# Fitting a minibinder to a type VII secretion protein

A phenylalanine sat in the middle of the binding site on this type VII secretion protein from Actinomycetaceae, its ring surrounded by side chains from two helices of a 72-residue minibinder. Every structure and binding outcome described here was computed, not measured.

Target sequence: MSLVVDTAEAHKAASEAHSTAASIRSVTLNAPQGTGRSAAACSSFTTALQESIAAAGKQVETFASGMDTAIKTFTQVDTTHQGQFSSTYTQQP

Starting binder: SEEEEFEKLLFKIVKQVIEELKKLKEKDPAALAALSPEAIKEMVAKAFEKADGKASEEFVKEILEMISDELS

Structure prediction before any mutation:
């Protein structure tokens, strides 16, 4: 069995994940400008919700960065094997 | 009442979230996997806890149902 990794598709998936993270992080909530005692509670609610949405965006970004790392690790191993074979072969005439 | 005023402000914020997620769905549908209706309902419930319990439990339930209805 040959393990085939489509590096171009993997990079595309990682890029799309980064874009998704950016889209989520672009969501910005604006607390209504209230007065009195309700203003503080409204601000707290809005801030907590904003932070939760931002955390979801960060989770996607972490996933996307993990994909980047996995792609680099796989590519380095694959390149090293190919390079070692080529160097070895060239030196053995 | 103070509770009613708070609930009116929260309703506006939740409608804003729904509007932003509808825009996001159009722009990047994959984002809704992380910001699914279920995830948003959990975030809103958590935000209510941070707001020191000023909203009635029935209002919270109505908000969570609205999220499900609008984002399903």
């Amino acid at each position: 069995m040959s393990l085939v990794v489509d590096t171009a598709e993997a990079h595309k998936a990682a890029s799309e994940a980064h874009s998704t993270a950016a889209s989520i992080r672009s969501v910005t909530l604006n607390a209504p400008q209230g007065t009195g005692r309700s203003a503080a509670a409204c601000s707290s609610f809005t801030t907590a919700l904003q932070e939760s949405i931002a955390a979801a965006g960060k989770q996607v970004e972490t996933f996307a960065s993990g994909m980047d790392t996995a792609i680099k690790t796989f590519t380095q191993v694959d390149t090293t094997h190919q390079g070692q074979f080529s160097s070895t072969y060239t030196q053995q005439p | 009442s103070e509770e009613e005023e708070f609930e009116k402000l929260l309703f506006k914020i939740v409608k804003q979230v729904i509007e932003e997620l509808k825009k996001l769905k159009e722009k990047d549908p994959a984002a809704l996997a992380a910001l699914s209706p279920e995830a948003i309902k959990e975030m809103v419930a958590k935000a209510f806890e941070k707001a020191d319990g000023k909203a009635s439990e029935e209002f919270v339930k109505e908000i969570l149902e609205m999220i499900s209805d609008e984002l399903s």

That phenylalanine was target F45. Binder helix 1 ran past it, from target R37 along the loop at V27 to P32, while helix 3 covered target F45 to I53. The stretch between those helices met target T20 and I24. Each round mutated the best binder so far, called the baseline, and was judged against it.

## The central patch and its flanking loops

Round 1 changed L to F at position 9 and I to M at position 13. In this variant, the binder's predicted hold on the target was weaker. F9 kept leucine's partners, target P32 and C42. M13 stayed on target F45 but traded P32 and T46 for L29. Flexible methionine may have filled this space less snugly than branched isoleucine, though either mutation could have been responsible.

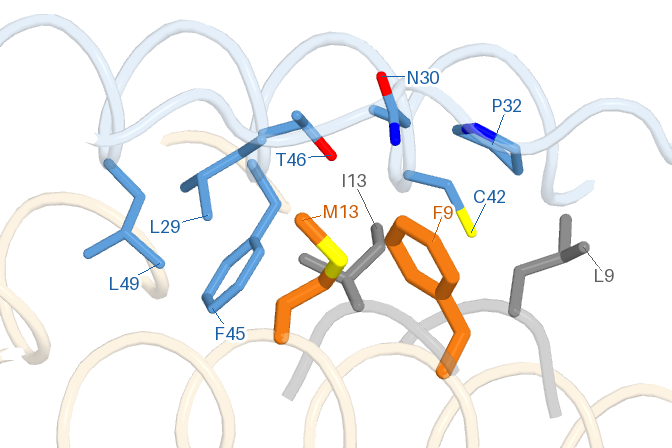
I to M at position 13 and L to F at position 9, with old side chains gray, new ones orange and target residues, including P32 and F45, blue. The close-ups each come from a single predicted structure, whose polar contacts are dashed; the text goes by what most predictions agree on, which may be fewer bonds.

Round 2 changed L to F at position 35 and A to K at position 47. The computed change in binding was a large decrease. L35 had rested on target I24, and A47 on target F45 and L49. The variant could not be placed reliably, so its contacts were unknown, but a long, charged lysine plausibly suited alanine's greasy niche poorly.

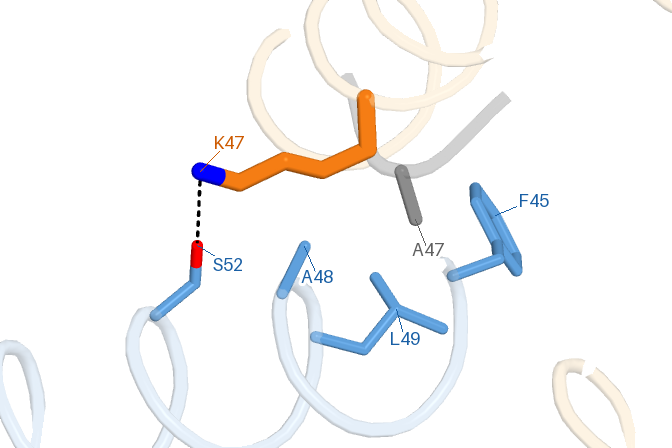
A to K at position 47, near target F45 and L49.

Round 3 changed D to N at position 28 and K to L at position 54. Carrying these, the binder formed a stronger predicted interaction than the baseline. N28 kept the hydrogen bond to target T20 and added one to S23. Position 54 moved from target A41 to R37, whose long side chain offers leucine some hydrocarbon surface, and binder D52 gained a salt bridge and a backbone hydrogen bond with that arginine. Either loop could have supplied the gain, and both mutations entered the baseline.

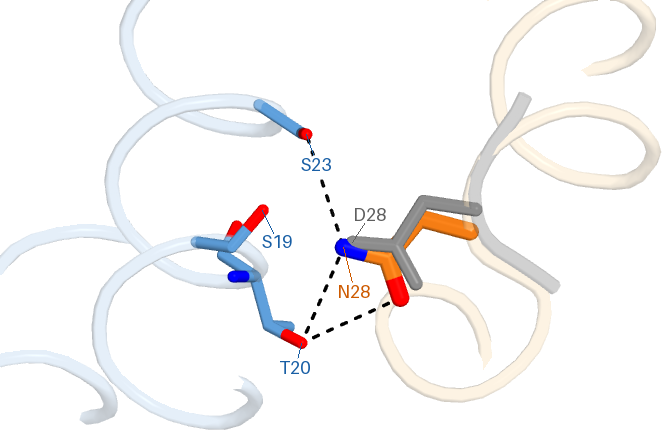
D to N at position 28, beside target T20 and S23.

## Along the helical face

Round 4 changed Q to K at position 16 and M to K at position 43. The modelled hold was far weaker. Q16 had lain against target L29 and hydrogen-bonded to the backbone of N30, whereas K16 only grazed that loop. K43 kept target S52 but lost I53, a hydrophobic residue probably better matched by methionine.

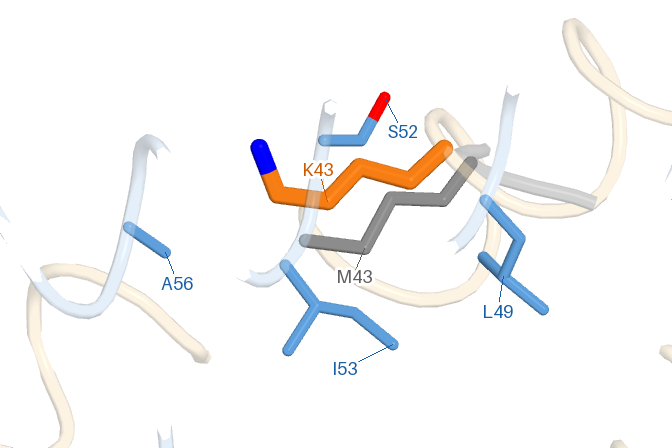
M to K at position 43, near target S52 and I53.

Round 5 changed V to T at position 17 and F to L at position 48. Predicted binding showed essentially no change, and the baseline stayed. T17 kept target L29 and added L49, while L48 still met target F45. Threonine resembles valine in shape and leucine remains hydrophobic, which may explain the tolerance.

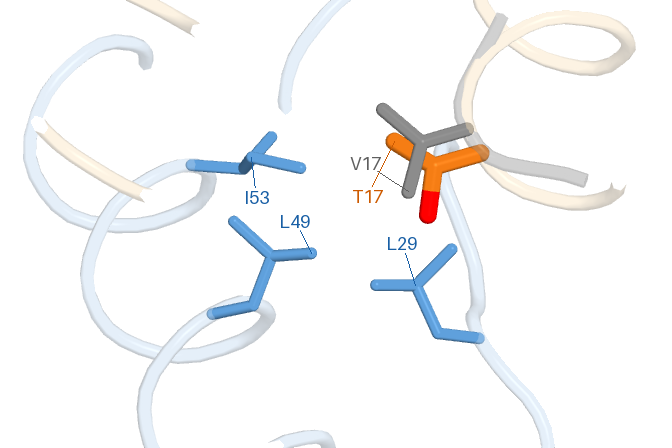
V to T at position 17, with target L29 and L49.

Round 6 changed F to Q at position 6 and A to L at position 31. With these, the computed interaction fell far below the baseline's. F6 had covered target S38, A41 and C42; Q6 hydrogen-bonded to S38 but left the others. L31 shifted from target I24 to T20, and binder E2 lost its links to target R37 and S38. The new hydrogen bond apparently could not offset these losses.

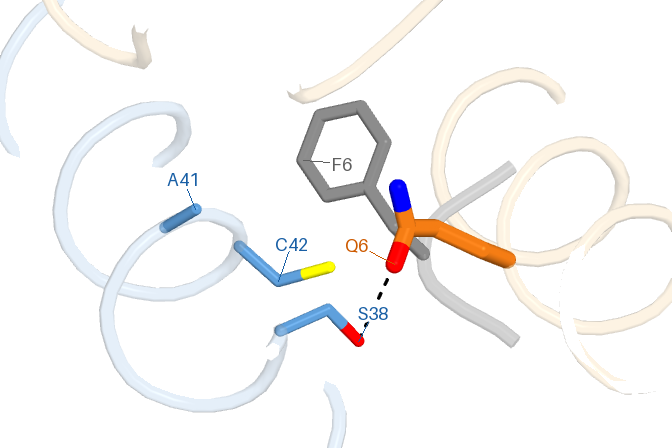
F to Q at position 6, beside target S38, A41 and C42.

Round 7 changed Q to E at position 16 and N to D at position 28. The binder's predicted grip was much weaker. E16 lost the bond to the target's N30 backbone, and D28 bonded to target T20 but no longer to S23. Unlike glutamine, charged glutamate cannot donate a hydrogen bond, which may have mattered beside an exposed backbone.

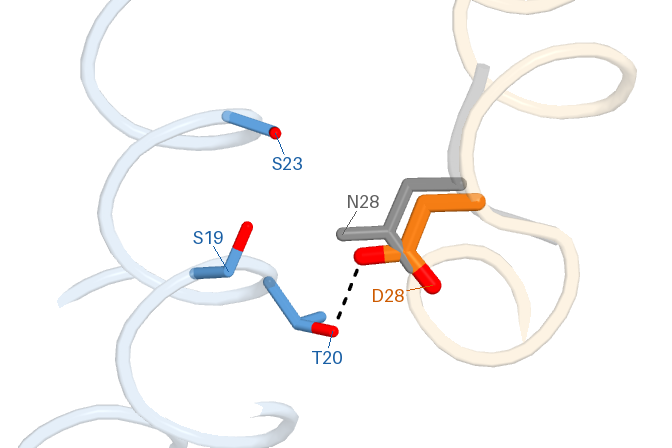
N to D at position 28, with target S19, T20 and S23.

Round 8 changed F to I at position 6 and M to L at position 43. The result was a large decrease in modelled binding. I6 reached target S38 but not A41 or C42. L43 gained a backbone hydrogen bond with target S52 while losing I53. Both replacements were hydrophobic, suggesting that shape and reach mattered too.

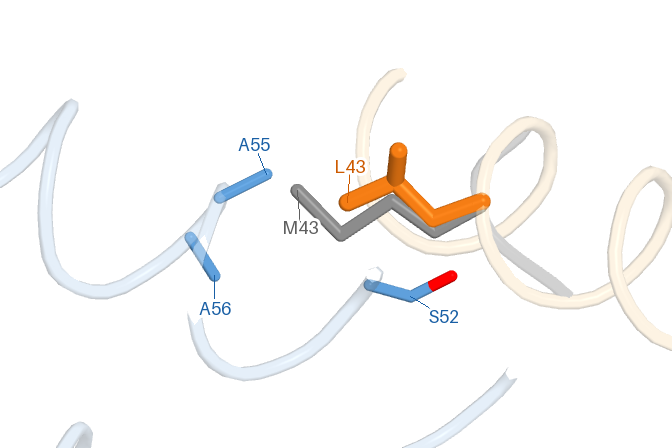
M to L at position 43 near target S52 and A56, with the old binder laid onto the new pose.

Round 9 changed F to R at position 6 and L to F at position 24. Carrying both, the binder roughly matched the baseline in predicted strength, and neither was kept. R6 only brushed the patch F6 had covered, while F24 extended from target S23 onto I24 and V27. A gain at one site may have balanced a loss at the other, but neither was tested alone.

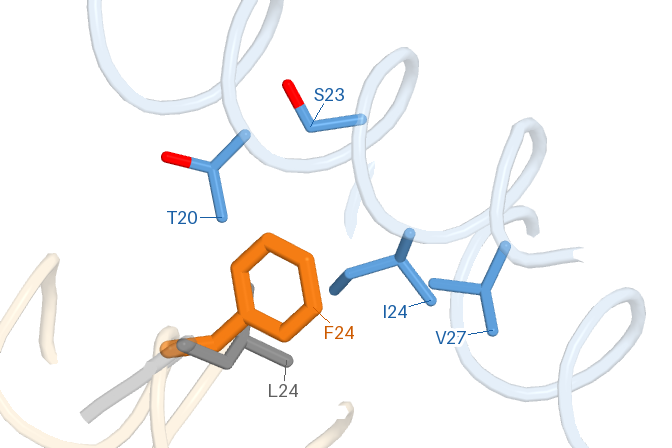
L to F at position 24 near target S23, I24 and V27, with the old binder laid onto the new pose.

Round 10 changed A to I at position 31 and L to V at position 35. The computed hold was far weaker. I31 added target T20 to its contact with I24. L35 had spanned target I24 and I53, but the shorter valine reached only I24. Losing that bridge, or crowding at position 31, could explain the drop.

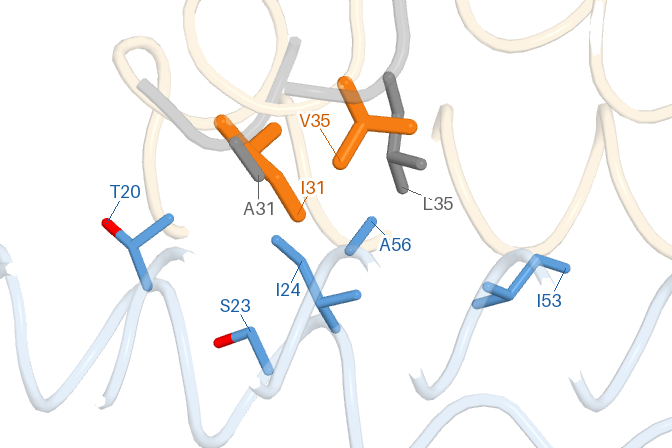
A to I at position 31 and L to V at position 35, with target T20, I24 and I53.

## The target's loop and the edges of the site

Round 11 changed F to Y at position 6 and L to W at position 9. Predicted binding decreased sharply. W9 spread along the target loop and hydrogen-bonded to its N30 backbone, but left target A39. Y6 lost target S38, and binder E2 lost its salt bridge to target R37. The extra bulk may have unseated the start of helix 1.

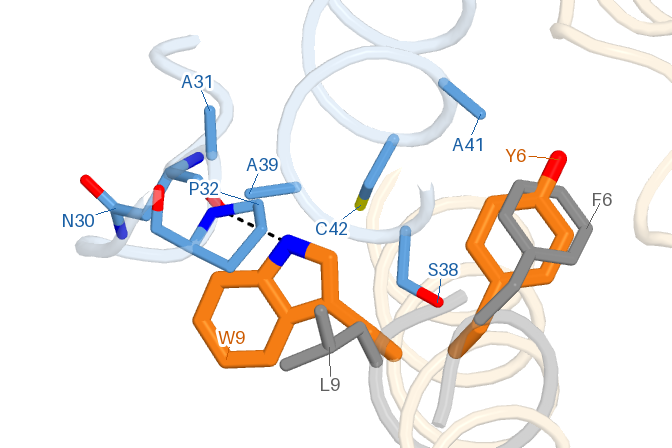
L to W at position 9 and F to Y at position 6, with target N30, P32 and C42.

Round 12 changed Q to V at position 16 and F to L at position 48. This binder's modelled interaction was weaker than the baseline's. V16 had no lasting contact with the loop that glutamine had held, while L48 stayed on target F45. Since L48 was tolerated in round 5, losing glutamine was the likelier cause.

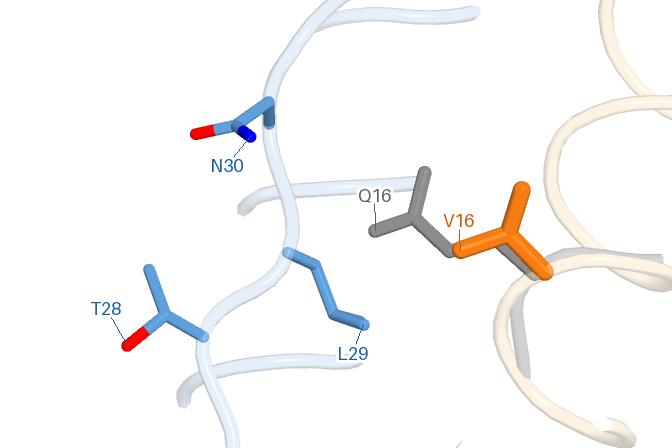
Q to V at position 16, beside target T28, L29 and N30.

Round 13 changed A to S at position 51 and L to K at position 54. The predicted hold was about the same, so the baseline stood. A51 had skimmed target A41, whereas S51 settled against target F45. K54 let go of target R37, as did the bonds from binder D52. Either serine compensated, or those R37 contacts mattered less than round 3 suggested.

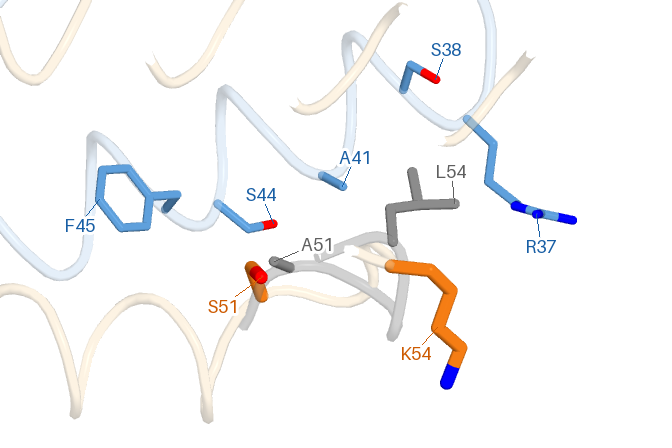
A to S at position 51 and L to K at position 54, with target R37, A41 and F45.

Round 14 changed V to L at position 17 and N to D at position 28. Computed binding increased, and this pair became part of the baseline. The contacts did not explain why: L17 touched target L29 as valine had, and D28 bonded to target T20 and S23 as asparagine had. The larger leucine may simply have filled its space better. Aspartate's success here also pointed to E16 as the main problem in round 7.

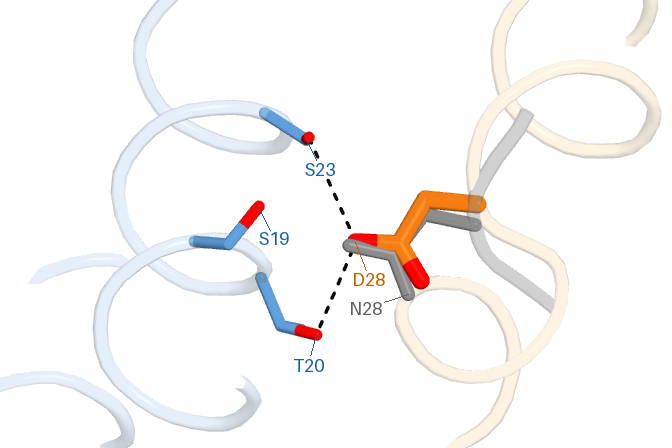
N to D at position 28, next to target T20 and S23.

Round 15 changed L to Q at position 9 and L to G at position 35. With these, the predicted interaction was far weaker than the new baseline's. L9 had touched target P32, S38, A39 and C42, but Q9 kept only P32. Glycine, having no side chain, gave up target I24 and I53. Stripping hydrophobic packing from two separate areas probably accounted for the loss.

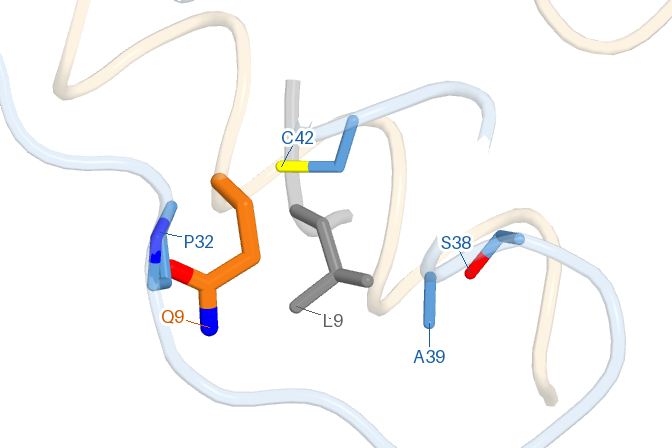
L to Q at position 9, with target P32, S38, A39 and C42.

Round 16 changed Q to S at position 16 and L to K at position 54. The binder's modelled grip weakened. In this baseline Q16 bonded to the target backbone at T28 and N30; serine, presumably too short, scarcely reached L29. K54 again lost hold of target R37, so both mutations may have contributed.

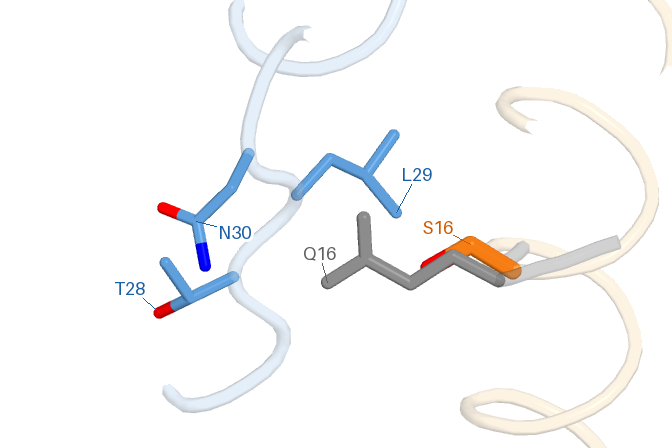
Q to S at position 16, beside target T28, L29 and N30.

Round 17 changed F to Y at position 6 and L to Y at position 54. The predicted effect was a decrease in binding. Y6 kept target A41 and C42 but again lost S38. Y54 stayed on target R37, while binder D52 lost its packing and backbone bond there, perhaps displaced by the larger ring.

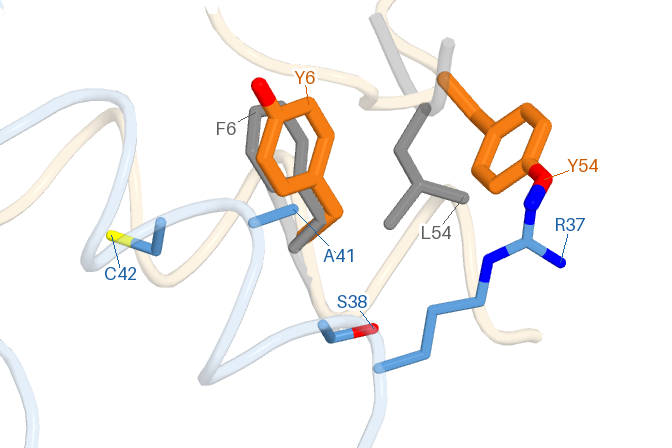
F to Y at position 6 and L to Y at position 54, with target R37, S38, A41 and C42.

Round 18 changed Q to V at position 16 and D to T at position 28. Carrying these, the binder formed a far weaker computed interaction. V16 lost the bonds to the target loop, and binder T28 touched target T20 without bonding to it or to S23. Losing polar anchors at both positions may explain why the fall was steeper than in round 12.

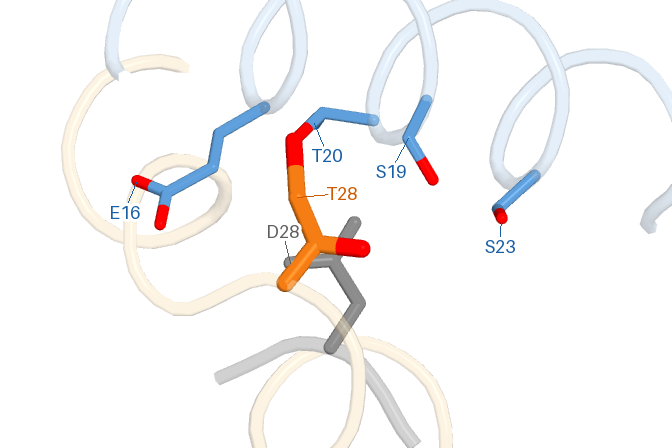
D to T at position 28, near target T20 and S23.

Round 19 changed E to D at position 2 and L to M at position 54. The predicted hold was essentially unchanged, and the baseline remained. The shorter D2 kept the backbone hydrogen bond with target S38 but lost the salt bridge to R37. M54 extended from target R37 onto S38 and A41. The salt bridge was either dispensable or offset by that added packing.

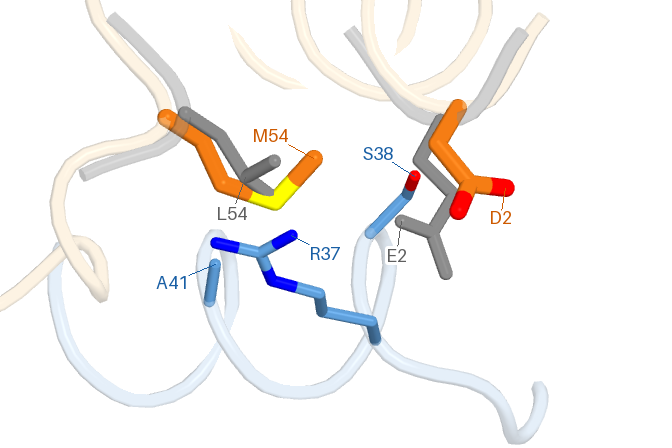
L to M at position 54 and E to D at position 2, with target R37, S38 and A41.

## The whole interface

The best design came from round 14 and was predicted to bind far better than the start. It carried V to L at position 17 and K to L at position 54, with position 28 back at its original aspartate.

Final binder: SEEEEFEKLLFKIVKQLIEELKKLKEKDPAALAALSPEAIKEMVAKAFEKADGLASEEFVKEILEMISDELS

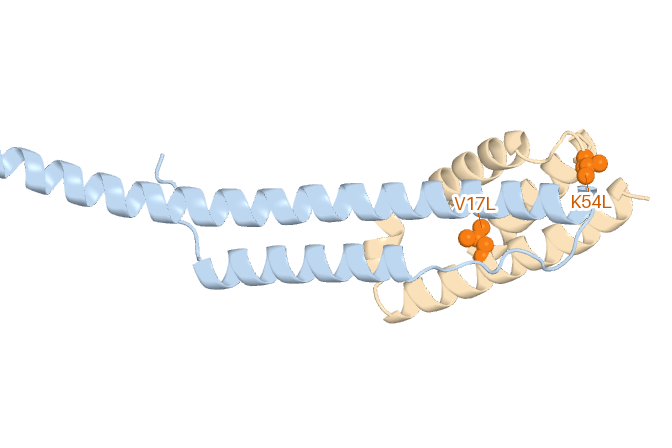
The final complex, with the target pale blue, the binder pale orange and the side chains that differ from the start as orange spheres.

The predictions favored a hydrophobic center, with binder L10, I13, V44, A47 and F48 around target F45. Leucine was tolerated at position 48, while positions 10 and 44 went untested. Around that center, they favored F6 and L9 over target S38 to C42, L17 against target L29, a small A31 on target I24, and L35 and M43 long enough to reach target I53.

Among polar contacts, glutamine at position 16 had the clearest support: it bonded to the target loop's backbone, and every variant replacing it fared worse. Position 28 suited aspartate or asparagine, either of which could bond to target T20 and S23. The edge at target R37 seemed more forgiving, with an acidic residue at position 2 and leucine or methionine at position 54 serving well.

Because mutations came in pairs, these preferences remain inferences. The predictions argued against lysine at positions 43 and 47, shortening L35, enlarging A31, and aromatic or polar replacements for L9. They also favored keeping F6, whose replacement broke even only as arginine paired with F24.